# Substitutions in a nanobody designed against a MarR-type protein

The target is an HTH marR-type domain-containing protein from Microbacterium.

Target sequence: MPEPDRPEGGLGDAVRGLQDAMHGATIAIARAMGLNATDASALEHISYAQGQIGPTELGARLGISASSATEVVQRLVDSGHLERHRDERDRRRYVLVPTGAATDEVRTHLIPLRQRLDELEASFTASERTAIARYLCGAADVFRDATRNAPER

Starting binder, numbered sequentially rather than by an antibody scheme: QVQLQESGGGSVQAGGSLKLSCAASGRTSGIYSIGWFRQAPGQDREFVATINSDDVTDYADSVKGRFTISRDNAKNTGYLQMNSLKPEDTAVYYCAATENPLGLPFLNLYYWGQGTQVTVSS

A model of the two together, with the target as the first chain:
């Protein structure tokens, strides 16, 4: 039964709370779109690869077999989230592209959140927004530095 | 919304060069990747090149060594330098961009330009 280490007035507690809330929102939106966790993770990896990812590589990134990754892709194609296109060099290989319908569905969930966040941001002065941005950007740099140093160990 | 406008297409002799531009306008702060696709008549749209916000690039094998993708974040513009062009490179070239406006996994918006024609004569 751990108690969180939360310094009083610390910005780190706010960041952790935001991260938890963002994670919860992601799960809830995936559920509303009929996606399980593996489906949502697959879509994210396909997005970062700009569709240049086949079942073997996708499986490795998801921690599942290539055959299971193929089933995930087929489910996403069948449900209208992805299209498969043939690779120019090898007609047995595919490039995965999100559909227009899937993008429109994502937009329906994002627009209301973006609007509410825009209203929240507008409630701050320009000076306050600058200070908030400075903290968030600095924190992001701290995490990027940690990632850059990890391969040397 | 993000709007993408391609430019720099045209006609060139085989062995020549062209540089395509993709200017993004609108609410562009969340764009984290820009890419190029192409489509020849009667064929599927195919991947050409992509560059992400960390400047990691990827290329279709058919263009490696001849094409170079780059971007200028200050101008919200991506570029595709196409050298040693071949008649097989003839196609409509489409810019694509990926935006993650809220930082939530998988909740990305995808944008396409209208396309710009590249014609390579033998």
């Amino acid at each position: 039964m751990p108690e969180p280490d939360r310094p009083e007035g610390g910005l780190g507690d706010a960041v952790r709370g935001l991260q938890d809330a963002m994670h919860g929102a992601t799960i809830a939106i995936a559920r509303a779109m009929g996606l399980n966790a593996t489906d949502a993770s697959a879509l994210e990896h396909i997005s970062y690869a700009q569709g240049q990812i086949g079942p073997t590589e996708l499986g490795a990134r998801l921690g599942i077999s290539a055959s299971s990754a193929t089933e995930v892709v087929q489910r996403l194609v069948d449900s209208g989230h992805l299209e498969r296109h043939r690779d120019e060099r090898d007609r047995r290989r595919y490039v995965l592209v999100p559909t227009g319908a899937a993008t429109d569905e994502v937009r329906t969930h994002l627009i209301p959140l973006r609007q509410r966040l825009d209203e929240l941001e507008a409630s701050f002065t320009a000076s306050e927004r600058t200070a908030i941005a400075r903290y968030l950007c600095g924190a992001a740099d701290v995490f990027r530095d940690a990632t850059r140093n990890a391969p040397e160990r | 919304q993000v709007q993408l406008q391609e430019s720099g297409g045209g006609s060139v002799q085989a062995g020549g060069s062209l540089k395509l531009s993709c200017a993004a306008s609108g609410r562009t702060s969340g764009i984290y990747s820009i890419g190029w696709f192409r489509q020849a008549p009667g064929q599927d749209r195919e991947f050409v090149a992509t560059i992400n916000s960390d400047d990691v690039t990827d290329y279709a094998d058919s263009v490696k060594g001849r094409f170079t993708i780059s971007r200028d974040n200050a101008k919200n513009t991506g570029y595709l330098q196409m050298n040693s062009l071949k008649p097989e490179d003839t196609a409509v070239y489409y810019c694509a961009a990926t935006e993650n406006p809220l930082g939530l996994p998988f909740l990305n918006l995808y944008y396409w330009g209208q396309g710009t024609q590249v014609t390579v004569s033998s």

All structures and binding outcomes described here are computed predictions, not measurements.

Trial 1. As far as binding the target goes, L107A is predicted to be strongly detrimental relative to the baseline, the best design so far and here the starting binder. Binder L107, in CDR3, rests against the helical target residues I29, V106 and L110. Alanine probably cannot fill this hydrophobic patch, and the variant has no reliable binding pose. Leucine is retained.

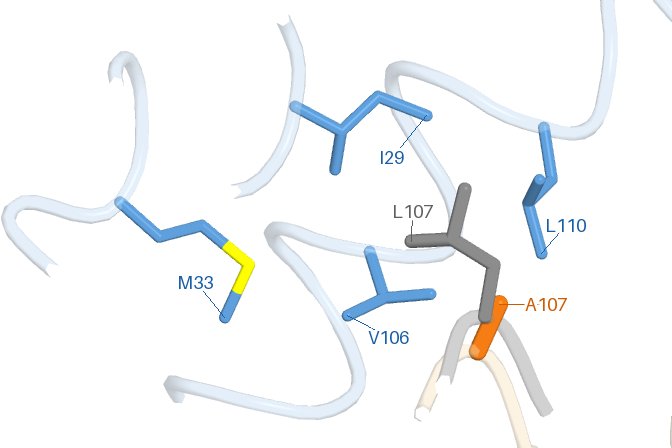
L107A beside target I29, M33, V106 and L110, with the old side chain gray, the new one orange and target residues blue. Here and below, any dashes link polar atoms that lie close in one sampled model; the description keeps to bonds found in a majority of the models.

Trial 2. Adding P101T, L102I and Y110E to the binder should make binding much weaker. In CDR3, P101 touches target L110 and R114, L102 touches those residues and L113, and Y110 lies on target P98. The variant cannot be placed with confidence. Lost proline rigidity, altered branching or a charge in place of a ring could each contribute. None is kept.

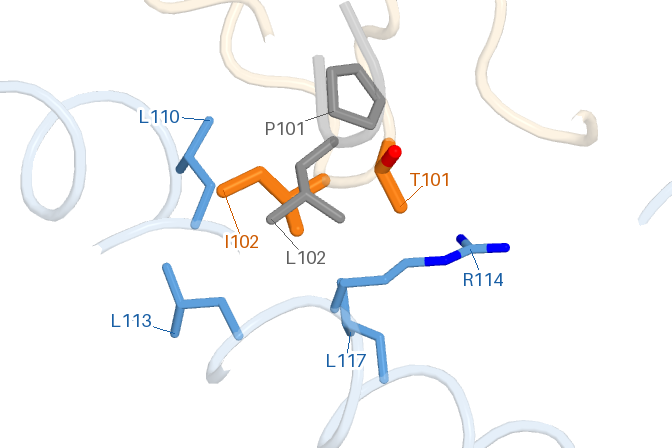
L102I and P101T with target L110, L113, R114 and L117.

Trial 3. Under Y111M, the predicted affinity of this binder hardly moves. The CDR3 tyrosine only grazes target R107, and methionine makes no persistent contact, which suggests that this position contributes little to the interface. The baseline keeps tyrosine.

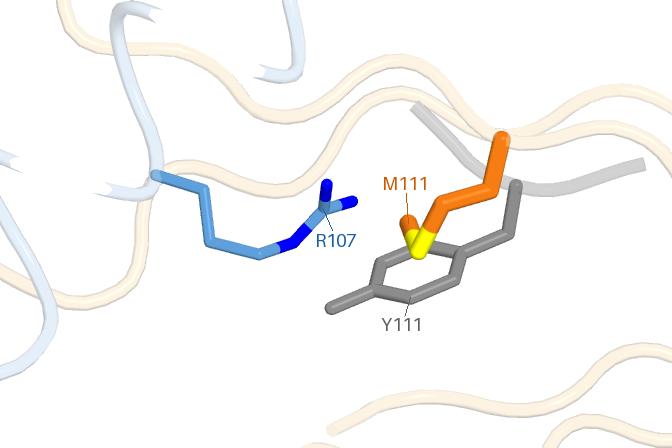
Y111M near target R107.

Trial 4. Predicted binding strength for the R27H variant is lower than for the baseline. Binder R27, in CDR1, forms a salt bridge with target D118 and lies against target R114 despite their shared positive charge. Histidine is shorter and mostly uncharged, so it probably gives up the salt bridge, although the variant's pose is too uncertain to show this. Arginine stays.

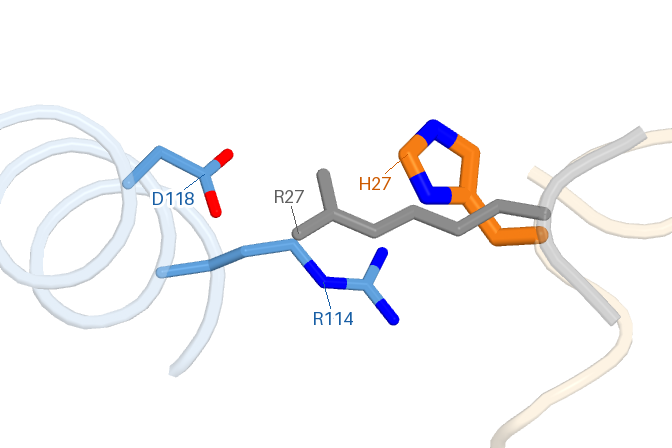
R27H, laid onto the earlier design's pose, with target R114 and D118.

Trial 5. Against the target, the variant with E99Q, L107Y and Y110L is predicted to perform far worse than the baseline. Within CDR3, glutamine removes the charge that pairs E99 with target R114, tyrosine may crowd the patch at target I29, V106 and L110, and leucine replaces the ring on target P98. No dependable pose emerges and the effects cannot be separated. The set is dropped.

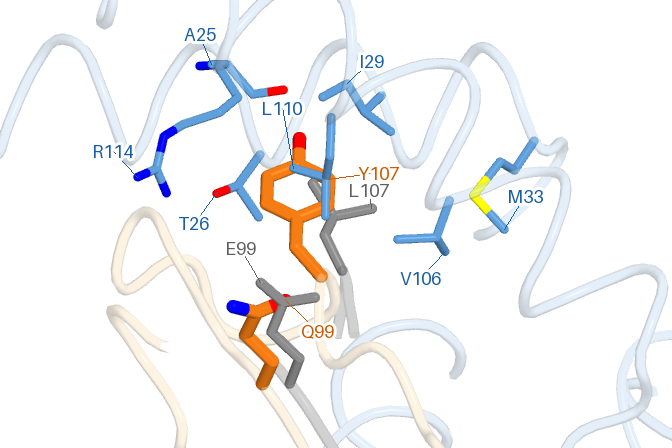
L107Y and E99Q among target residues including I29, V106, L110 and R114.

Trial 6. For binding to the target, R27N with L109V is expected to be highly detrimental. Asparagine cannot reproduce the salt bridge from binder R27 to target D118, and valine shortens a CDR3 side chain that lies against target R107 and L110. The binding mode becomes uncertain. Trial 4 makes the loss of arginine a plausible contributor, but valine is not tested alone. Both are discarded.

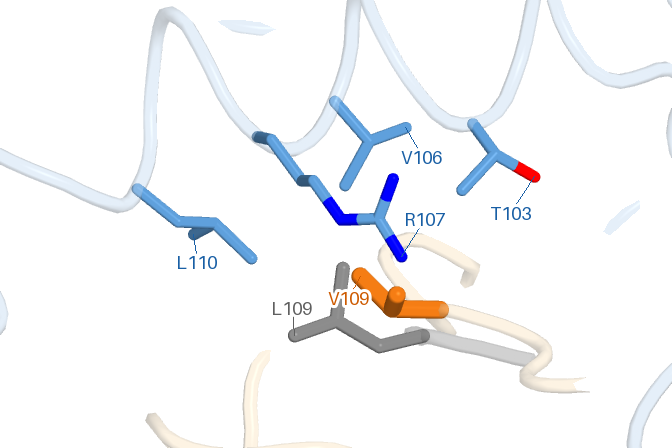
L109V with target T103, V106, R107 and L110.

Trial 7. Introducing F106E and Y110L should weaken binding considerably. Binder F106, in CDR3, sits in a pocket lined by target T26, A30, L35, A40, L43 and E44, and its backbone hydrogen bonds to E44. Glutamate would bring a negative charge into largely nonpolar surroundings beside another acid. That is a plausible reason why no convincing pose is found, though binder Y110 also loses its ring at target P98. The baseline stands.

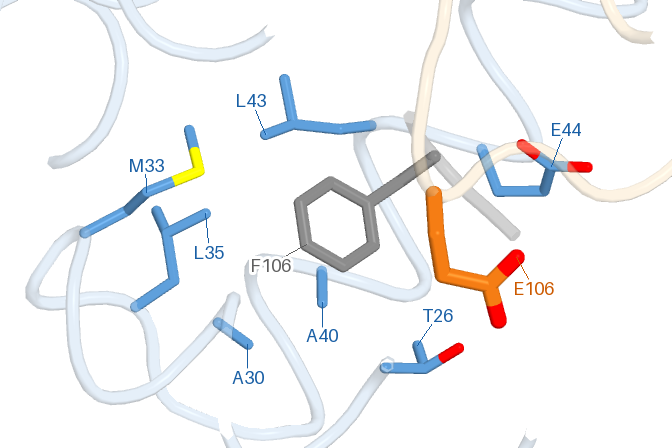
F106E, laid onto the earlier design's pose, with target residues including T26, A30, L35, A40, L43 and E44.

Trial 8. Under G103A, L107S and Y110L, the computed affinity falls sharply. Binder G103 only brushes target M22, but alanine could restrict the CDR3 backbone. Serine puts a small polar group where leucine meets target I29, V106 and L110, and the tyrosine on target P98 is again replaced. The complex is not reliably modelled. Given trial 1, losing binder L107 might suffice to explain this. None is carried forward.

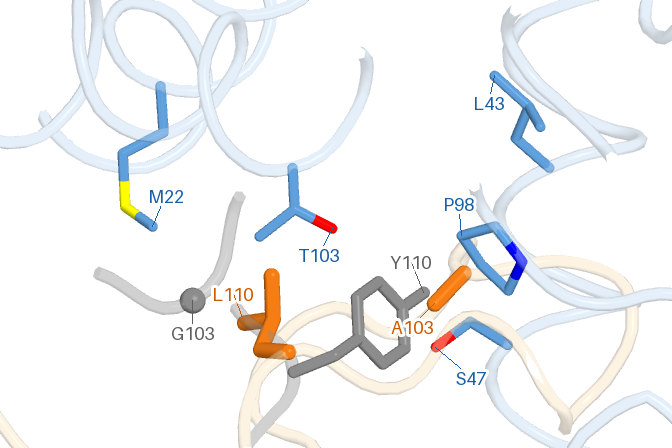
Y110L and G103A, laid onto the earlier design's pose, with target residues including M22, P98 and T103.

Trial 9. Modelled binding strength for the L102Y variant is lower than for the baseline. The CDR3 leucine fits against target L110, L113 and R114 along one helix, whereas the tyrosine variant lacks a well-defined pose. Together with the isoleucine variant in trial 2, this hints that leucine's shape matters as well as its hydrophobicity. Leucine remains.

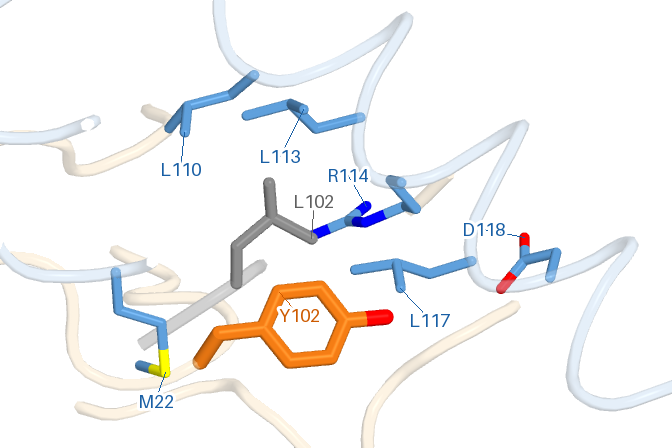
L102Y among target residues including L110, L113, R114 and L117.

Trial 10. Against the target, the D58Y variant is predicted to perform better than the baseline. The CDR2 aspartate scarcely reaches target Q52, whereas tyrosine lies against both Q50 and Q52 in a target loop. Binder N52 and V56 also gain backbone hydrogen bonds with target Q50, and N52 now rests against it. The ring probably offers the glutamines a broad surface and helps seat CDR2. This variant becomes the baseline.

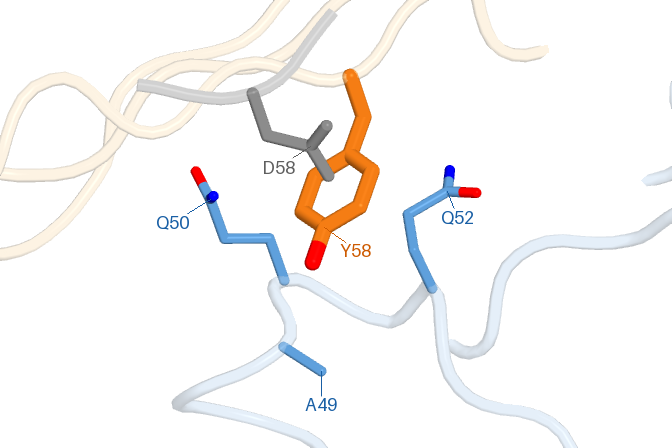
D58Y with target A49, Q50 and Q52.

Trial 11. As far as binding goes, the combination of T98L, N108F and L109I in CDR3 is predicted to be beneficial. Leucine contacts target S47, which threonine hardly reached. Phenylalanine trades asparagine's hydrogen bond to S47 for packing against target S47 and Y48. Isoleucine keeps leucine's contacts with target T103, V106 and R107 but loses L110. Elsewhere, binder R45 meets target H85, and binder Y110 gains a backbone hydrogen bond with target T103. Better nonpolar coverage around S47 may explain the gain, but no substitution is isolated. All three enter the baseline.

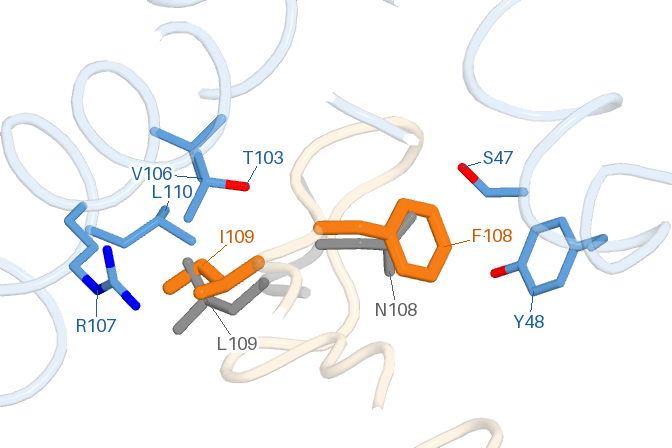
L109I and N108F with target S47, Y48, T103, V106, R107 and L110.

Trial 12. Adding Y32S to the binder should make binding much weaker. The CDR1 tyrosine lies against target Y48 and hydrogen bonds to its backbone, while serine makes no lasting contact. Other contacts rearrange: binder L98 moves from target S47 to Q50, binder Y58 and D61 reach target R93 and R89 respectively, and binder R45 and T50 leave target H85 and Q50. Tyrosine's ring and reach therefore appear to help position the binder, and it is retained.

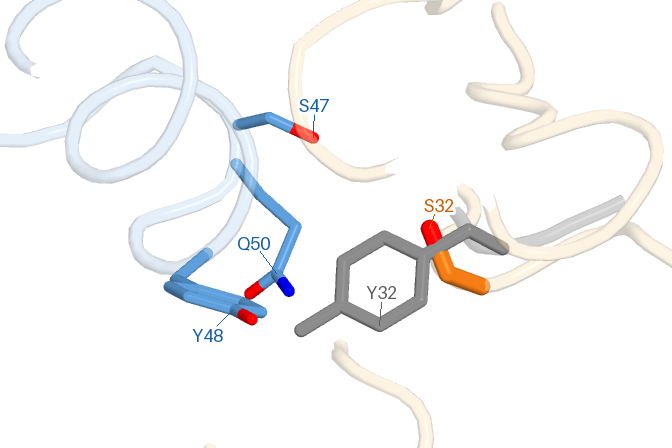
Y32S with target S47, Y48 and Q50.

Trial 13. With E99R and P101L, the predicted affinity drops steeply. Arginine turns the CDR3 salt bridge with target R114 into a potential repulsion, and leucine removes a backbone-constraining proline that touches target L110. The variant has no trustworthy pose. Either change could be responsible, and neither is adopted.

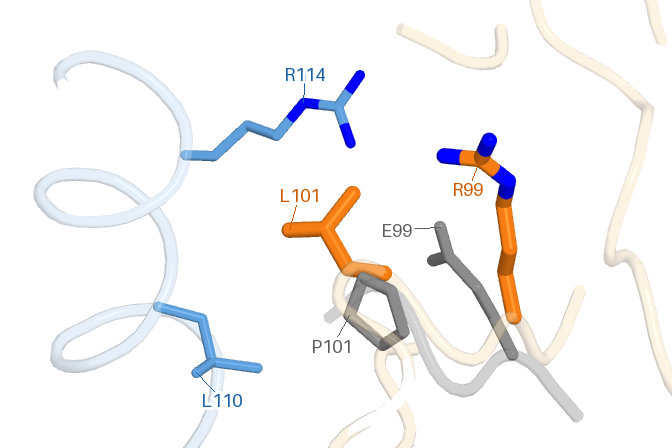
P101L and E99R with target L110 and R114.

Trial 14. Binding strength for the variant with P101E, L104T and F108K is computed to be far lower than for the baseline. These CDR3 positions contact target L110, M22 and the S47–Y48 pair, respectively. Each exchanges a nonpolar side chain for a polar or charged one, which probably suits these surfaces poorly, and the binder's placement becomes unclear. Individual contributions are unknown, and the baseline is unchanged.

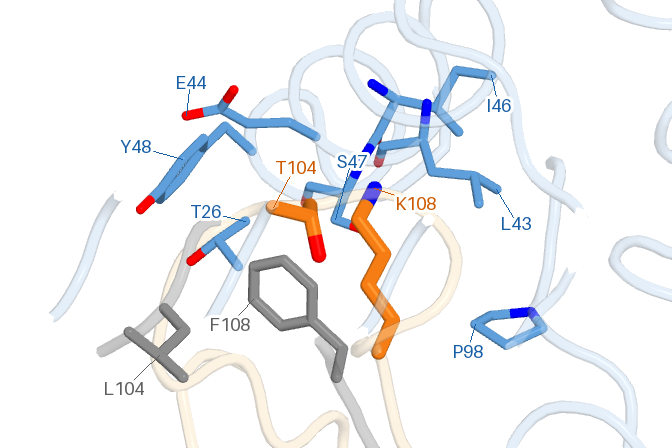
F108K and L104T, laid onto the earlier design's pose, with target residues including T26, E44, S47 and Y48.

Trial 15. Against the target, the V56S variant is expected to perform far worse than the baseline. Binder V56, in CDR2, has a backbone hydrogen bond with target Q50, whereas serine keeps no stable contact. Also lost are the hydrogen bond from binder Y32 to the target Y48 backbone and the contacts of binder S33 with target Q50 and binder F37 with target H85. Serine has the same backbone groups, so the cause is not evident, though valine may support the shape of CDR2. Valine stays.

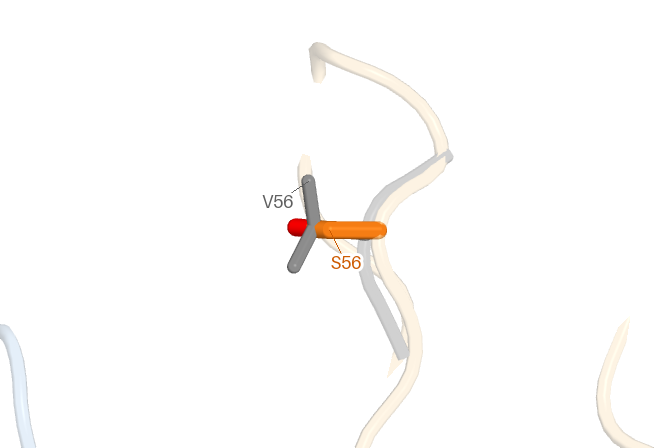
V56S, with the old binder laid onto the new pose and no target residue close enough to be drawn.

Trial 16. For binding to the target, S53T with D54E is predicted to be beneficial. Both are conservative changes in CDR2, and neither position touches the target consistently before or after. The contacts do not explain this result. Both substitutions join the baseline.

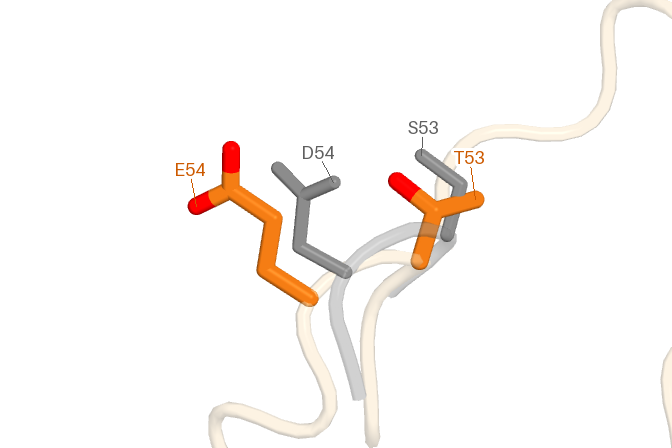
S53T and D54E, with no target residue close enough to be drawn.

Trial 17. Introducing L98E, F106P and L107R should weaken binding greatly. In CDR3, glutamate replaces the leucine on target S47, proline removes the ring from the pocket around target A30, L35 and L43, and arginine brings charge to target I29, V106 and L110. No credible pose results, consistent with earlier variants at binder positions 106 and 107, although the effects are confounded. The set is not kept.

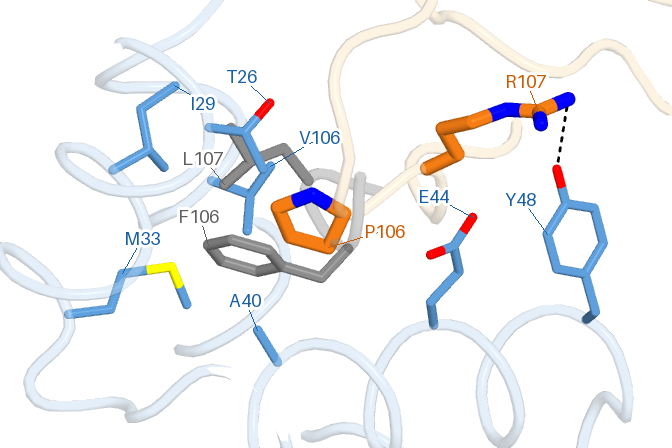
F106P and L107R among target residues including T26, I29, A40, E44 and V106.

The best design overall is that of trial 16, carrying S53T, D54E, D58Y, T98L, N108F and L109I. It is predicted to bind far better than the starting binder, and its interface is modelled with confidence.

Final sequence: QVQLQESGGGSVQAGGSLKLSCAASGRTSGIYSIGWFRQAPGQDREFVATINTEDVTYYADSVKGRFTISRDNAKNTGYLQMNSLKPEDTAVYYCAALENPLGLPFLFIYYWGQGTQVTVSS

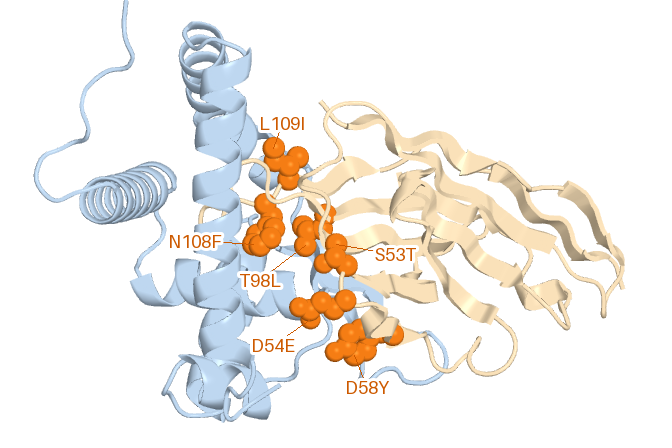
The whole final complex, with the target pale blue, the binder pale orange and side chains that differ from the start as orange spheres.

The predictions favor a hydrophobic CDR3 laid across the target's helices. Single substitutions support leucine at binder 107, against target I29, V106 and L110, and at binder 102, against target L110, L113 and R114. Combined substitutions suggest keeping binder P101 and the pocket-filling F106, and having L98 and F108 cover target S47, with I109 beside target V106 and R107.

Around this core, the predictions favor tyrosine at binder 32 for target Y48, tyrosine at binder 58 for target Q50 and Q52, and valine at binder 56. They also favor complementary charges, with binder R27 facing target D118 and, less directly tested, binder E99 facing target R114. Binder 111 tolerates methionine, while the preference for binder T53 and E54 is unexplained. The changes to avoid, on these predictions, are shrinking binder L107 or Y32, enlarging L102, breaking the salt bridges, and placing polar or charged side chains in the hydrophobic core of CDR3.